Target, a bacterial WD40-like beta propeller repeat: MSAAVNQGKYIAHPFVAPDESYLMWDAEKDGESTPDIYISFRQQDGSWGEAINMGDTINTPLYEQRPKVTPDGKYLFFWKGDVKTRDDGSRYVVGSPYWVDAKIIETLRPKE

Starting minibinder, 78 residues: QSLEEELTARELERIVKARGGRLLIGFSTEDPDVRVAVYKDPKDPDEPRALSYDRKTGRVVVLTPEEVKGILKRIDLN

Here is the predicted structure of the unmutated complex.
């Protein structure tokens, strides 16, 4: 994975567009942040562009992971989870699938 | 399953559009057959609405303003 895509602390769950024009993944920005979803667009030279945070409609202080787009190209699915703490101080994550209109991807595509 | 997810999301969008709305975000509930759609009504864009959809029965329930407030807080949308 290119240096531009690897700028996050932890990179997981990559999804490559069927036409290979973009790549999404989840990553933690630093040791105290939750996983957020990022996207990179393929450049003219075939390399991946800079990682772009997918914005506040998707990324919140909760966990956001496992981005994917449905086969028809219309919906961006992702998992959103909240950290819970048991009585003994141990932690676990509870979450479910979420989705938005995949047109959000085109709003992020670099114009240049 | 990706295809099942696609078909359910498509049906929810159809239902939202039939009510004149525009989907903002959808999600699965603790009930594996129930999905929720949060949407905007162009006549009142500052007040998101929501409905639930049971994919086994086809039942649609429009949520109350109080239920919508609870959803927006839980999913961290303001």

The site centered on target strands bearing Tyr75, Phe77, Tyr98 and Trp99, bordered by loops carrying Lys68 and Asp72. The binder's first helix lay across it, and its first strand paired with the target backbone. All structures and effects on binding were computed, not measured. Each round changed the template, the best binder so far, initially the starting design.

Round 1 tried R10I/I75L. Binder Arg10 rested against target Tyr75, and binder Ile75 against target Tyr98. The variant was a far poorer predicted binder. It could not be placed reliably on the target, leaving the cause unclear.

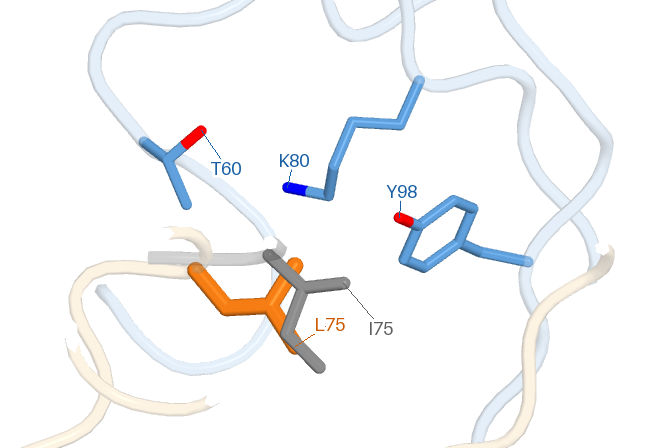
I75L near target Thr60, Lys80 and Tyr98, with the old side chain gray, the new orange and target residues blue. Here and below, any dashes link polar atoms that lie close in one sampled model; the discussion ignores those that don't recur across predictions.

Round 2 made S2L/G26R. Ser2 touched target Pro71, and Gly26 hydrogen-bonded backbone to backbone with target Trp99. Predicted affinity decreased sharply. The binder shifted, and neither new residue kept a stable contact. Arginine may have been too bulky for the paired strand.

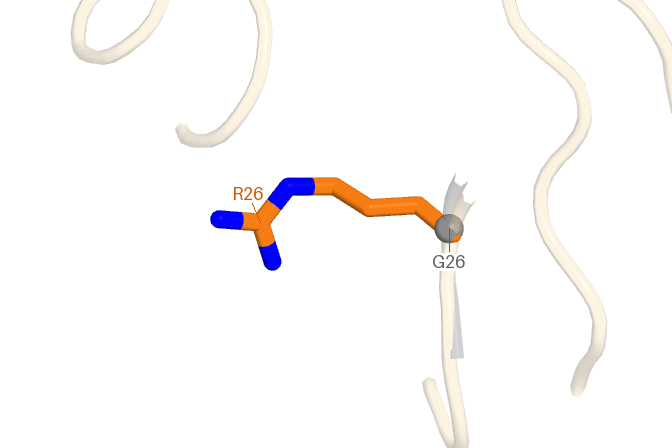
G26R, with the old binder laid onto the new pose.

In round 3, E5M/R10S replaced Glu5, which lay against target Phe77 and formed a salt bridge with target Lys68, and Arg10, the neighbor of target Tyr75. This was predicted to be strongly deleterious. Met5 retained the Phe77 contact without the salt bridge, and Ser10 only grazed Tyr75. Either loss could have contributed.

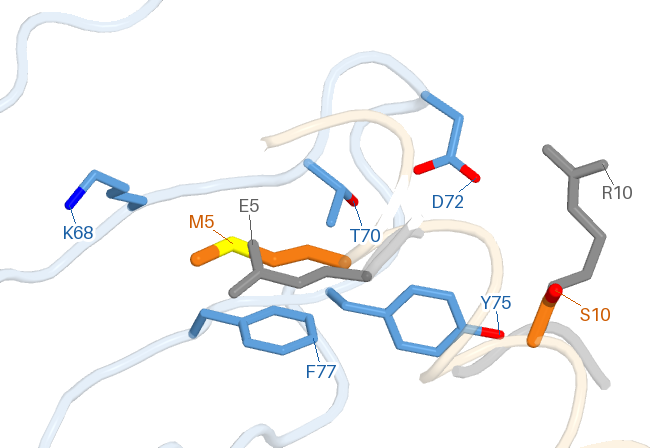
E5M/R10S among target Lys68, Thr70, Asp72, Tyr75 and Phe77.

Round 4 paired E6M/R10E. Glu6 touched target Thr70, Pro71 and Asp72, hydrogen-bonding to the Asp72 backbone despite their shared charge; Arg10 touched target Tyr75. The pair was predicted to impair binding severely. Met6 lost the hydrogen bond, while Glu10 bridged to target Lys74 but brought negative charge near Asp72. Binder Glu5 and Ala9 lost target Lys68 and Phe77, respectively, suggesting a less favorable seating of the helix.

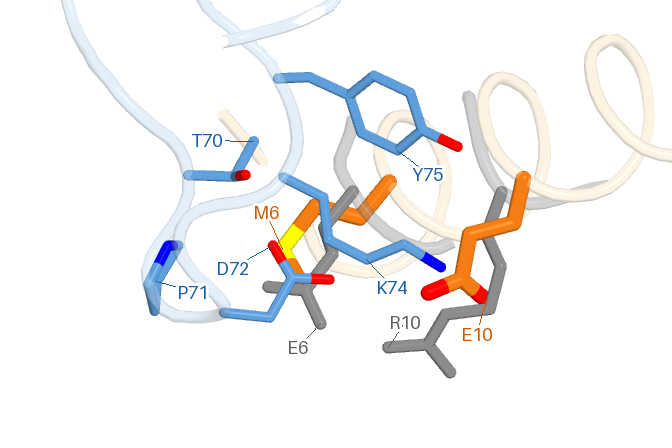
E6M/R10E beside target Thr70, Pro71, Asp72, Lys74 and Tyr75.

Round 5 tested E13R/I25L. Glu13 hydrogen-bonded to target Tyr75 near the like-charged target Asp101, and Ile25 nestled against target Tyr98 and Val100. Predicted affinity fell steeply. No dependable complex emerged to explain it, although leucine generally favors strands less than isoleucine does.

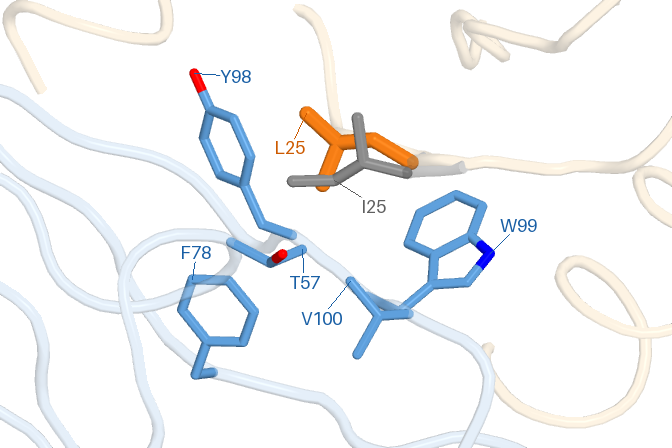
I25L laid onto the earlier pose, near target Phe78, Tyr98 and Val100.

Round 6 introduced L12I/I25E, where Leu12 contacted target Trp99 and Ile25 met target Tyr98 and Val100. It gave a much poorer predicted binder. In a different pose, Ile12 had no lasting contact, and Glu25 reached target Lys68 and Phe77. The original greasy patch probably accommodated a charge badly.

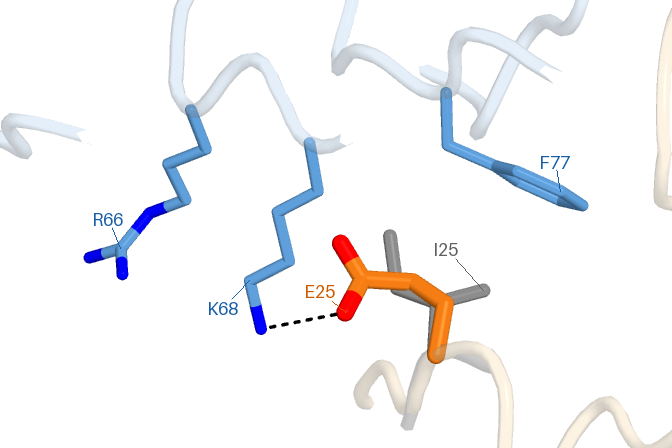
I25E near target Arg66, Lys68 and Phe77, with the old binder laid onto the new pose.

Round 7 combined E13W/S28G. Glu13 bonded to target Tyr75, and Ser28 made backbone hydrogen bonds with target Ser96 and Pro97. The changes were predicted to diminish binding greatly. The pose was uncertain; tryptophan's bulk or glycine's flexibility in the strand might have been responsible.

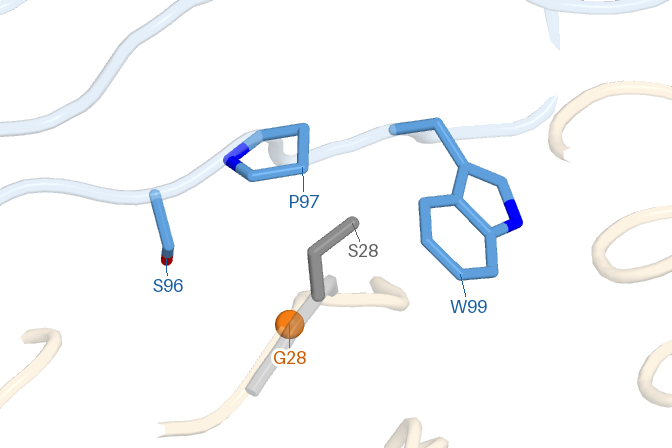
S28G beside target Ser96, Pro97 and Trp99.

Round 8 made R10P/I75V, at the residues touching target Tyr75 and Tyr98, respectively. Predicted affinity dropped heavily. The binder reoriented, with Pro10 off the interface and Val75 bonded to the backbone of target Trp99. Proline plausibly disrupted the first helix.

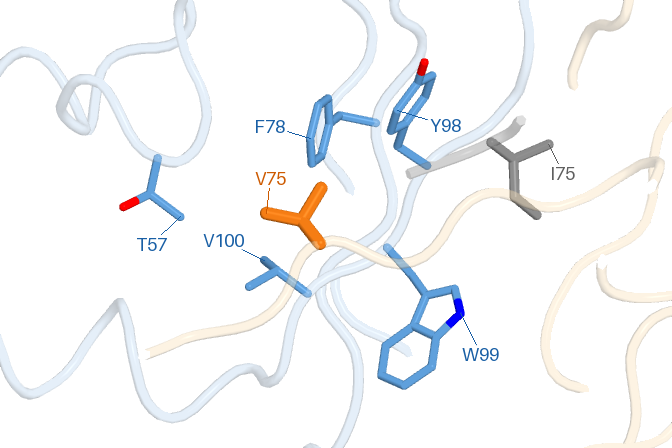
I75V near target Tyr98, Trp99 and Val100, with the old binder laid onto the new pose.

Round 9 tried E6M/R55V. Glu6 sat against the target loop from Thr70 to Asp72, while Arg55, in a binder loop, had no persistent target contact. The variant was a better predicted binder and became the template. Met6 covered the same residues, giving up the hydrogen bond but removing the repulsion with Asp72. That relief may have helped, although E6M also featured in round 4, and Val55, still off the interface, could have acted indirectly.

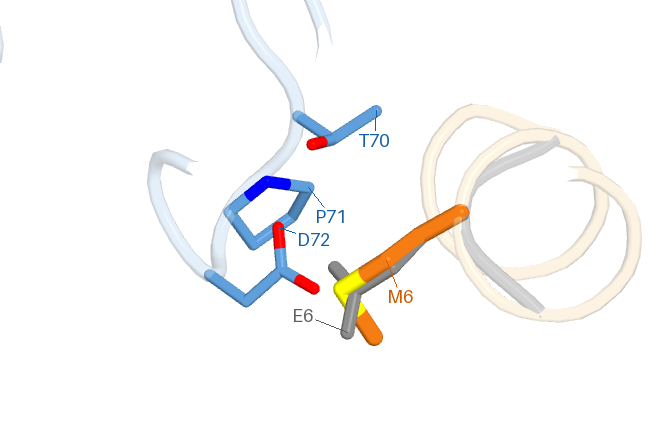
E6M against target Thr70, Pro71 and Asp72.

Round 10 added R10E/D76G. Arg10 leaned on target Tyr75, and Asp76, in a loop, on target Thr60. This was predicted to boost binding, and both changes joined the template. Glu10 kept Tyr75 and formed a salt bridge with target Lys74, while Gly76 only skimmed the target. Binder Gln1, Leu24 and Ile75 gained target Phe77, Thr57 and Lys80, respectively, though binder Glu5 lost its salt bridge and Met6 left target Asp72. Glycine may have let the tail settle. The round 4 pair was now present, so its effect apparently depended on R55V, D76G or both.

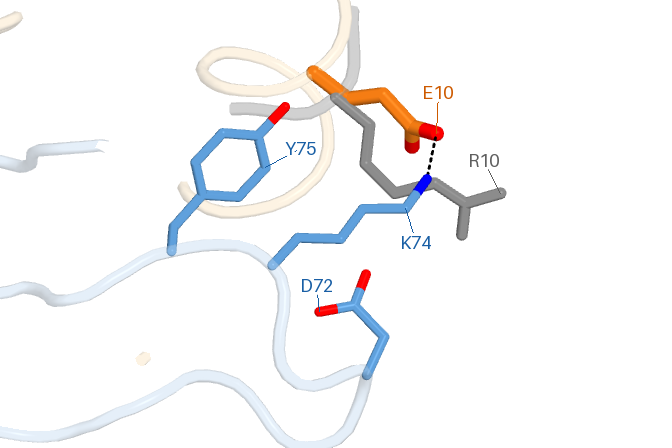
R10E beside target Asp72, Lys74 and Tyr75.

Round 11 tested F27Y/I75V. Both original residues touched target Tyr98, and the Ile75 backbone bonded to target Lys80. Predicted affinity decreased. Both replacements still met Tyr98, but the Lys80 bond vanished and binder Leu24 left target Thr57, suggesting a looser fit along this edge.

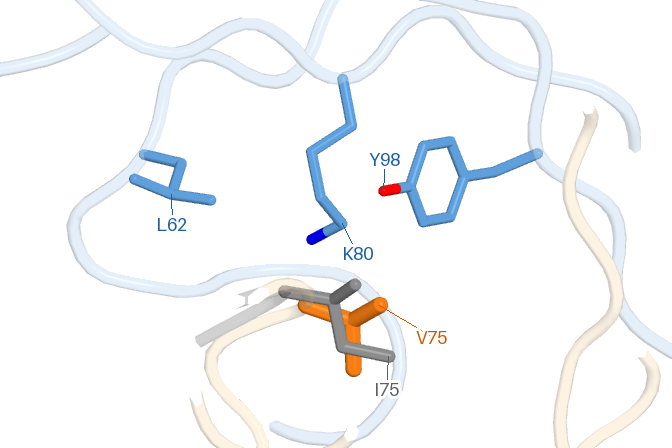
I75V near target Leu62, Lys80 and Tyr98.

In round 12, R35Q/L77G replaced Arg35, on the second strand against target Trp99, and Leu77, against target Thr57. The pair was predicted to be deleterious. Gln35 scarcely reached Trp99, Gly77 only brushed target Pro61 and Leu62, and binder Leu24 lost Thr57. The shorter residues probably buried less surface.

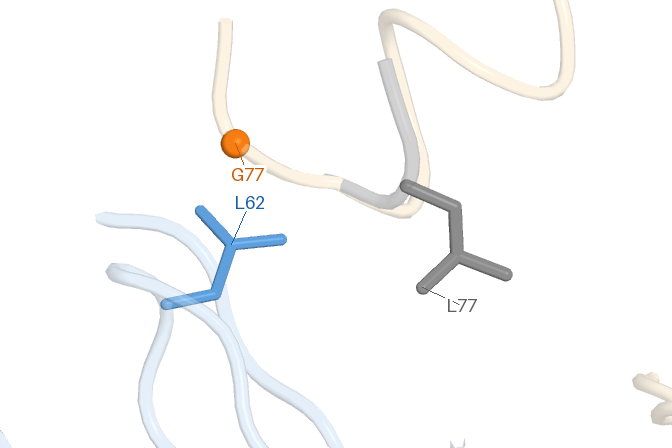
L77G near target Leu62, with the old binder laid onto the new pose.

Round 13 made E13A/L23V. Glu13 bonded to target Tyr75, and Leu23 grazed target Trp99. The result was predicted to be neutral, and the template stayed. Ala13 shed both the hydrogen bond and the repulsion with target Asp101, while Val23 settled against Trp99 as binder Arg35 left it. Gains and losses may have canceled.

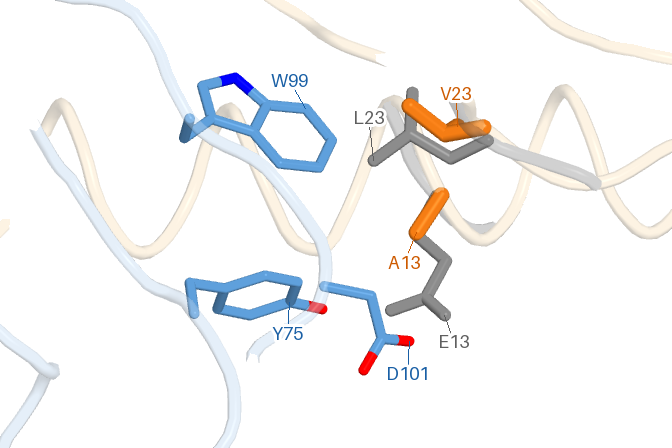
E13A/L23V around target Tyr75, Trp99 and Asp101.

Round 14 tried L12I/G26K, at residues meeting target Trp99 through side chain and backbone, respectively. This was a far poorer predicted binder. No reliable pose was found. Crowding at position 26 would fit round 2, but L12I had also appeared in round 6, so either change could have been responsible.

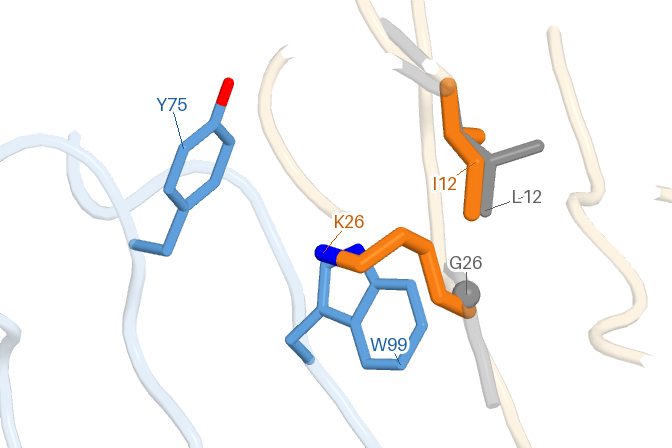
L12I/G26K laid onto the earlier pose, near target Tyr75 and Trp99.

Round 15 introduced E5P/E10D. Glu5 touched target Phe77, and Glu10 engaged target Lys74 and Tyr75. The changes were predicted to impair binding. Asp10 kept the salt bridge and gained a hydrogen bond to Tyr75, but sat near target Asp72. Pro5 retained Phe77, which binder Gln1 lost. Charge repulsion or strain from proline may have outweighed the new bonding.

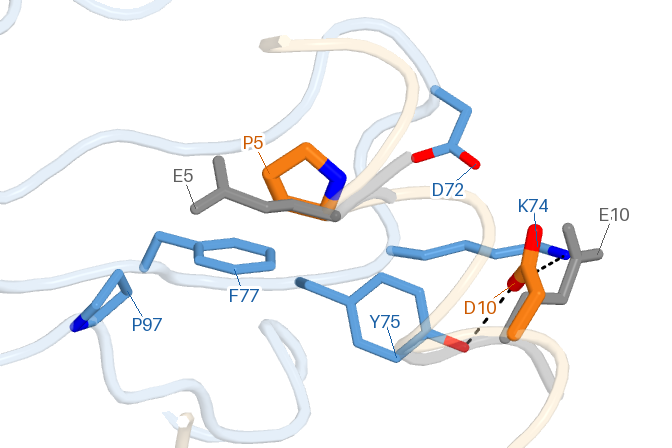
E5P/E10D near target Asp72, Lys74, Tyr75 and Phe77.

Round 16 tested Q1M/L12M, where Gln1 touched target Phe77 and Leu12 target Trp99. Predicted affinity was essentially unchanged, and the template was kept. Met1 also reached target Lys68 and Thr70, while Met12 stayed on Trp99, suggesting that a flexible hydrophobic chain could stand in for leucine.

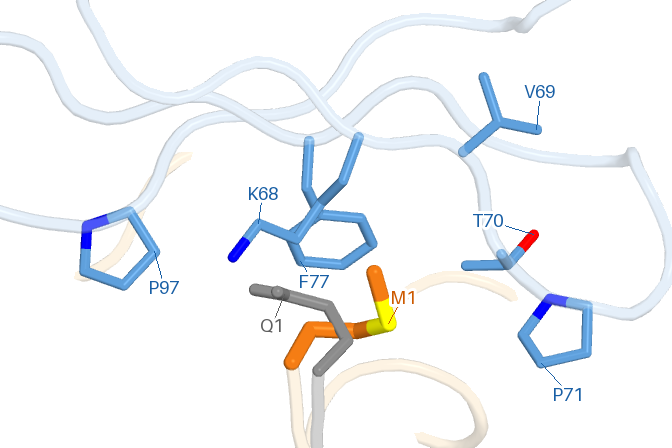
Q1M near target Lys68, Thr70 and Phe77.

Round 17 paired F27N/G76V. Phe27 lay against target Tyr98, and Gly76 skimmed target Thr60, Pro61 and Leu62. This was predicted to diminish binding markedly. Asn27 kept Tyr98 and hydrogen-bonded to target Ser96 and Pro97, Val76 made only faint contact, and binder Glu10 lost target Lys74. The new bonds probably could not offset the loss of an aromatic ring, a flexible loop or both.

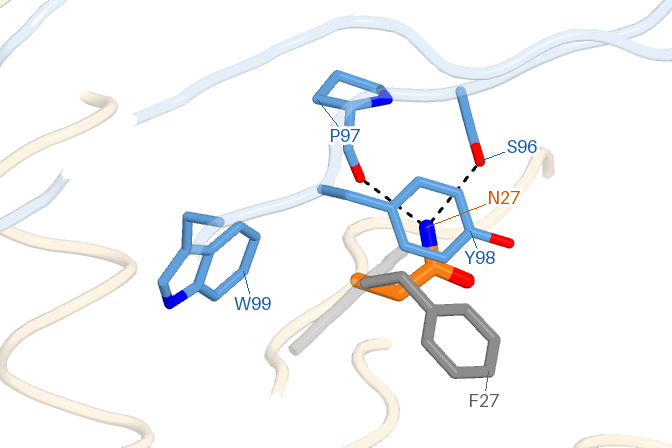
F27N beside target Ser96, Pro97, Tyr98 and Trp99.

Round 18 made E13Y/F27M, replacing Glu13, bonded to target Tyr75, and Phe27, against target Tyr98. Predicted affinity declined. Both new residues kept those neighbors, but the hydrogen bond at position 13 disappeared, as did the bond from binder Ser28 to target Ser96. Methionine may have supported the strand less well than phenylalanine.

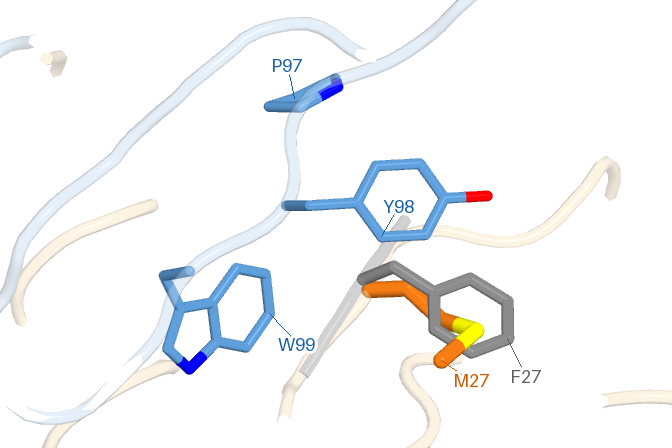
F27M beside target Pro97, Tyr98 and Trp99.

The best design came from round 10 and carried E6M/R10E/R55V/D76G. It was a far better predicted binder than the start, with a confidently modelled interface.

Final sequence: QSLEEMLTAEELERIVKARGGRLLIGFSTEDPDVRVAVYKDPKDPDEPRALSYDVKTGRVVVLTPEEVKGILKRIGLN

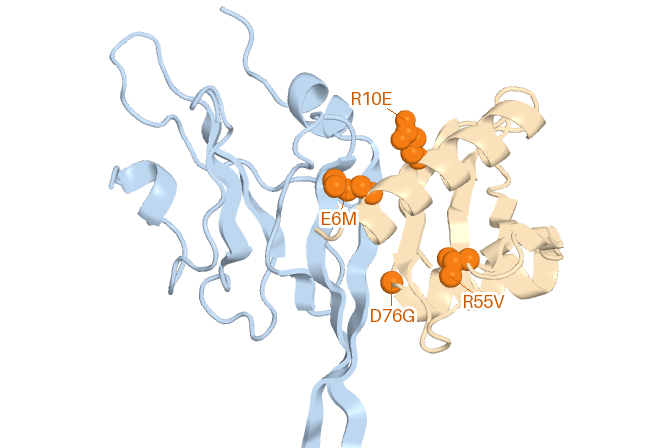
The final complex, target pale blue and binder pale orange, with side chains that differ from the start as orange spheres.

Although changes were always paired, leaving individual roles inferred, the predictions favored a binder strand matched to target residues 96 to 99: hydrophobic Ile25, tiny Gly26, aromatic Phe27 and backbone-bonded Ser28. Around target Trp99 they favored binder Ala9, leucine or methionine at 12, and Arg35, whose contact seemed replaceable by Val23. On the helix, they favored uncharged Met6 beside the target's Asp72 loop and Glu10 reaching target Lys74, in the company of Val55 and Gly76. Position 13 tolerated alanine, whereas variants with large side chains there scored poorly. The tail did best with Ile75 against target Tyr98, flexible Gly76, and Leu77 against target Thr57. The predictions argued against bulk at 26, charge at 25, replacing Phe27 or Ile75, and proline in the first helix.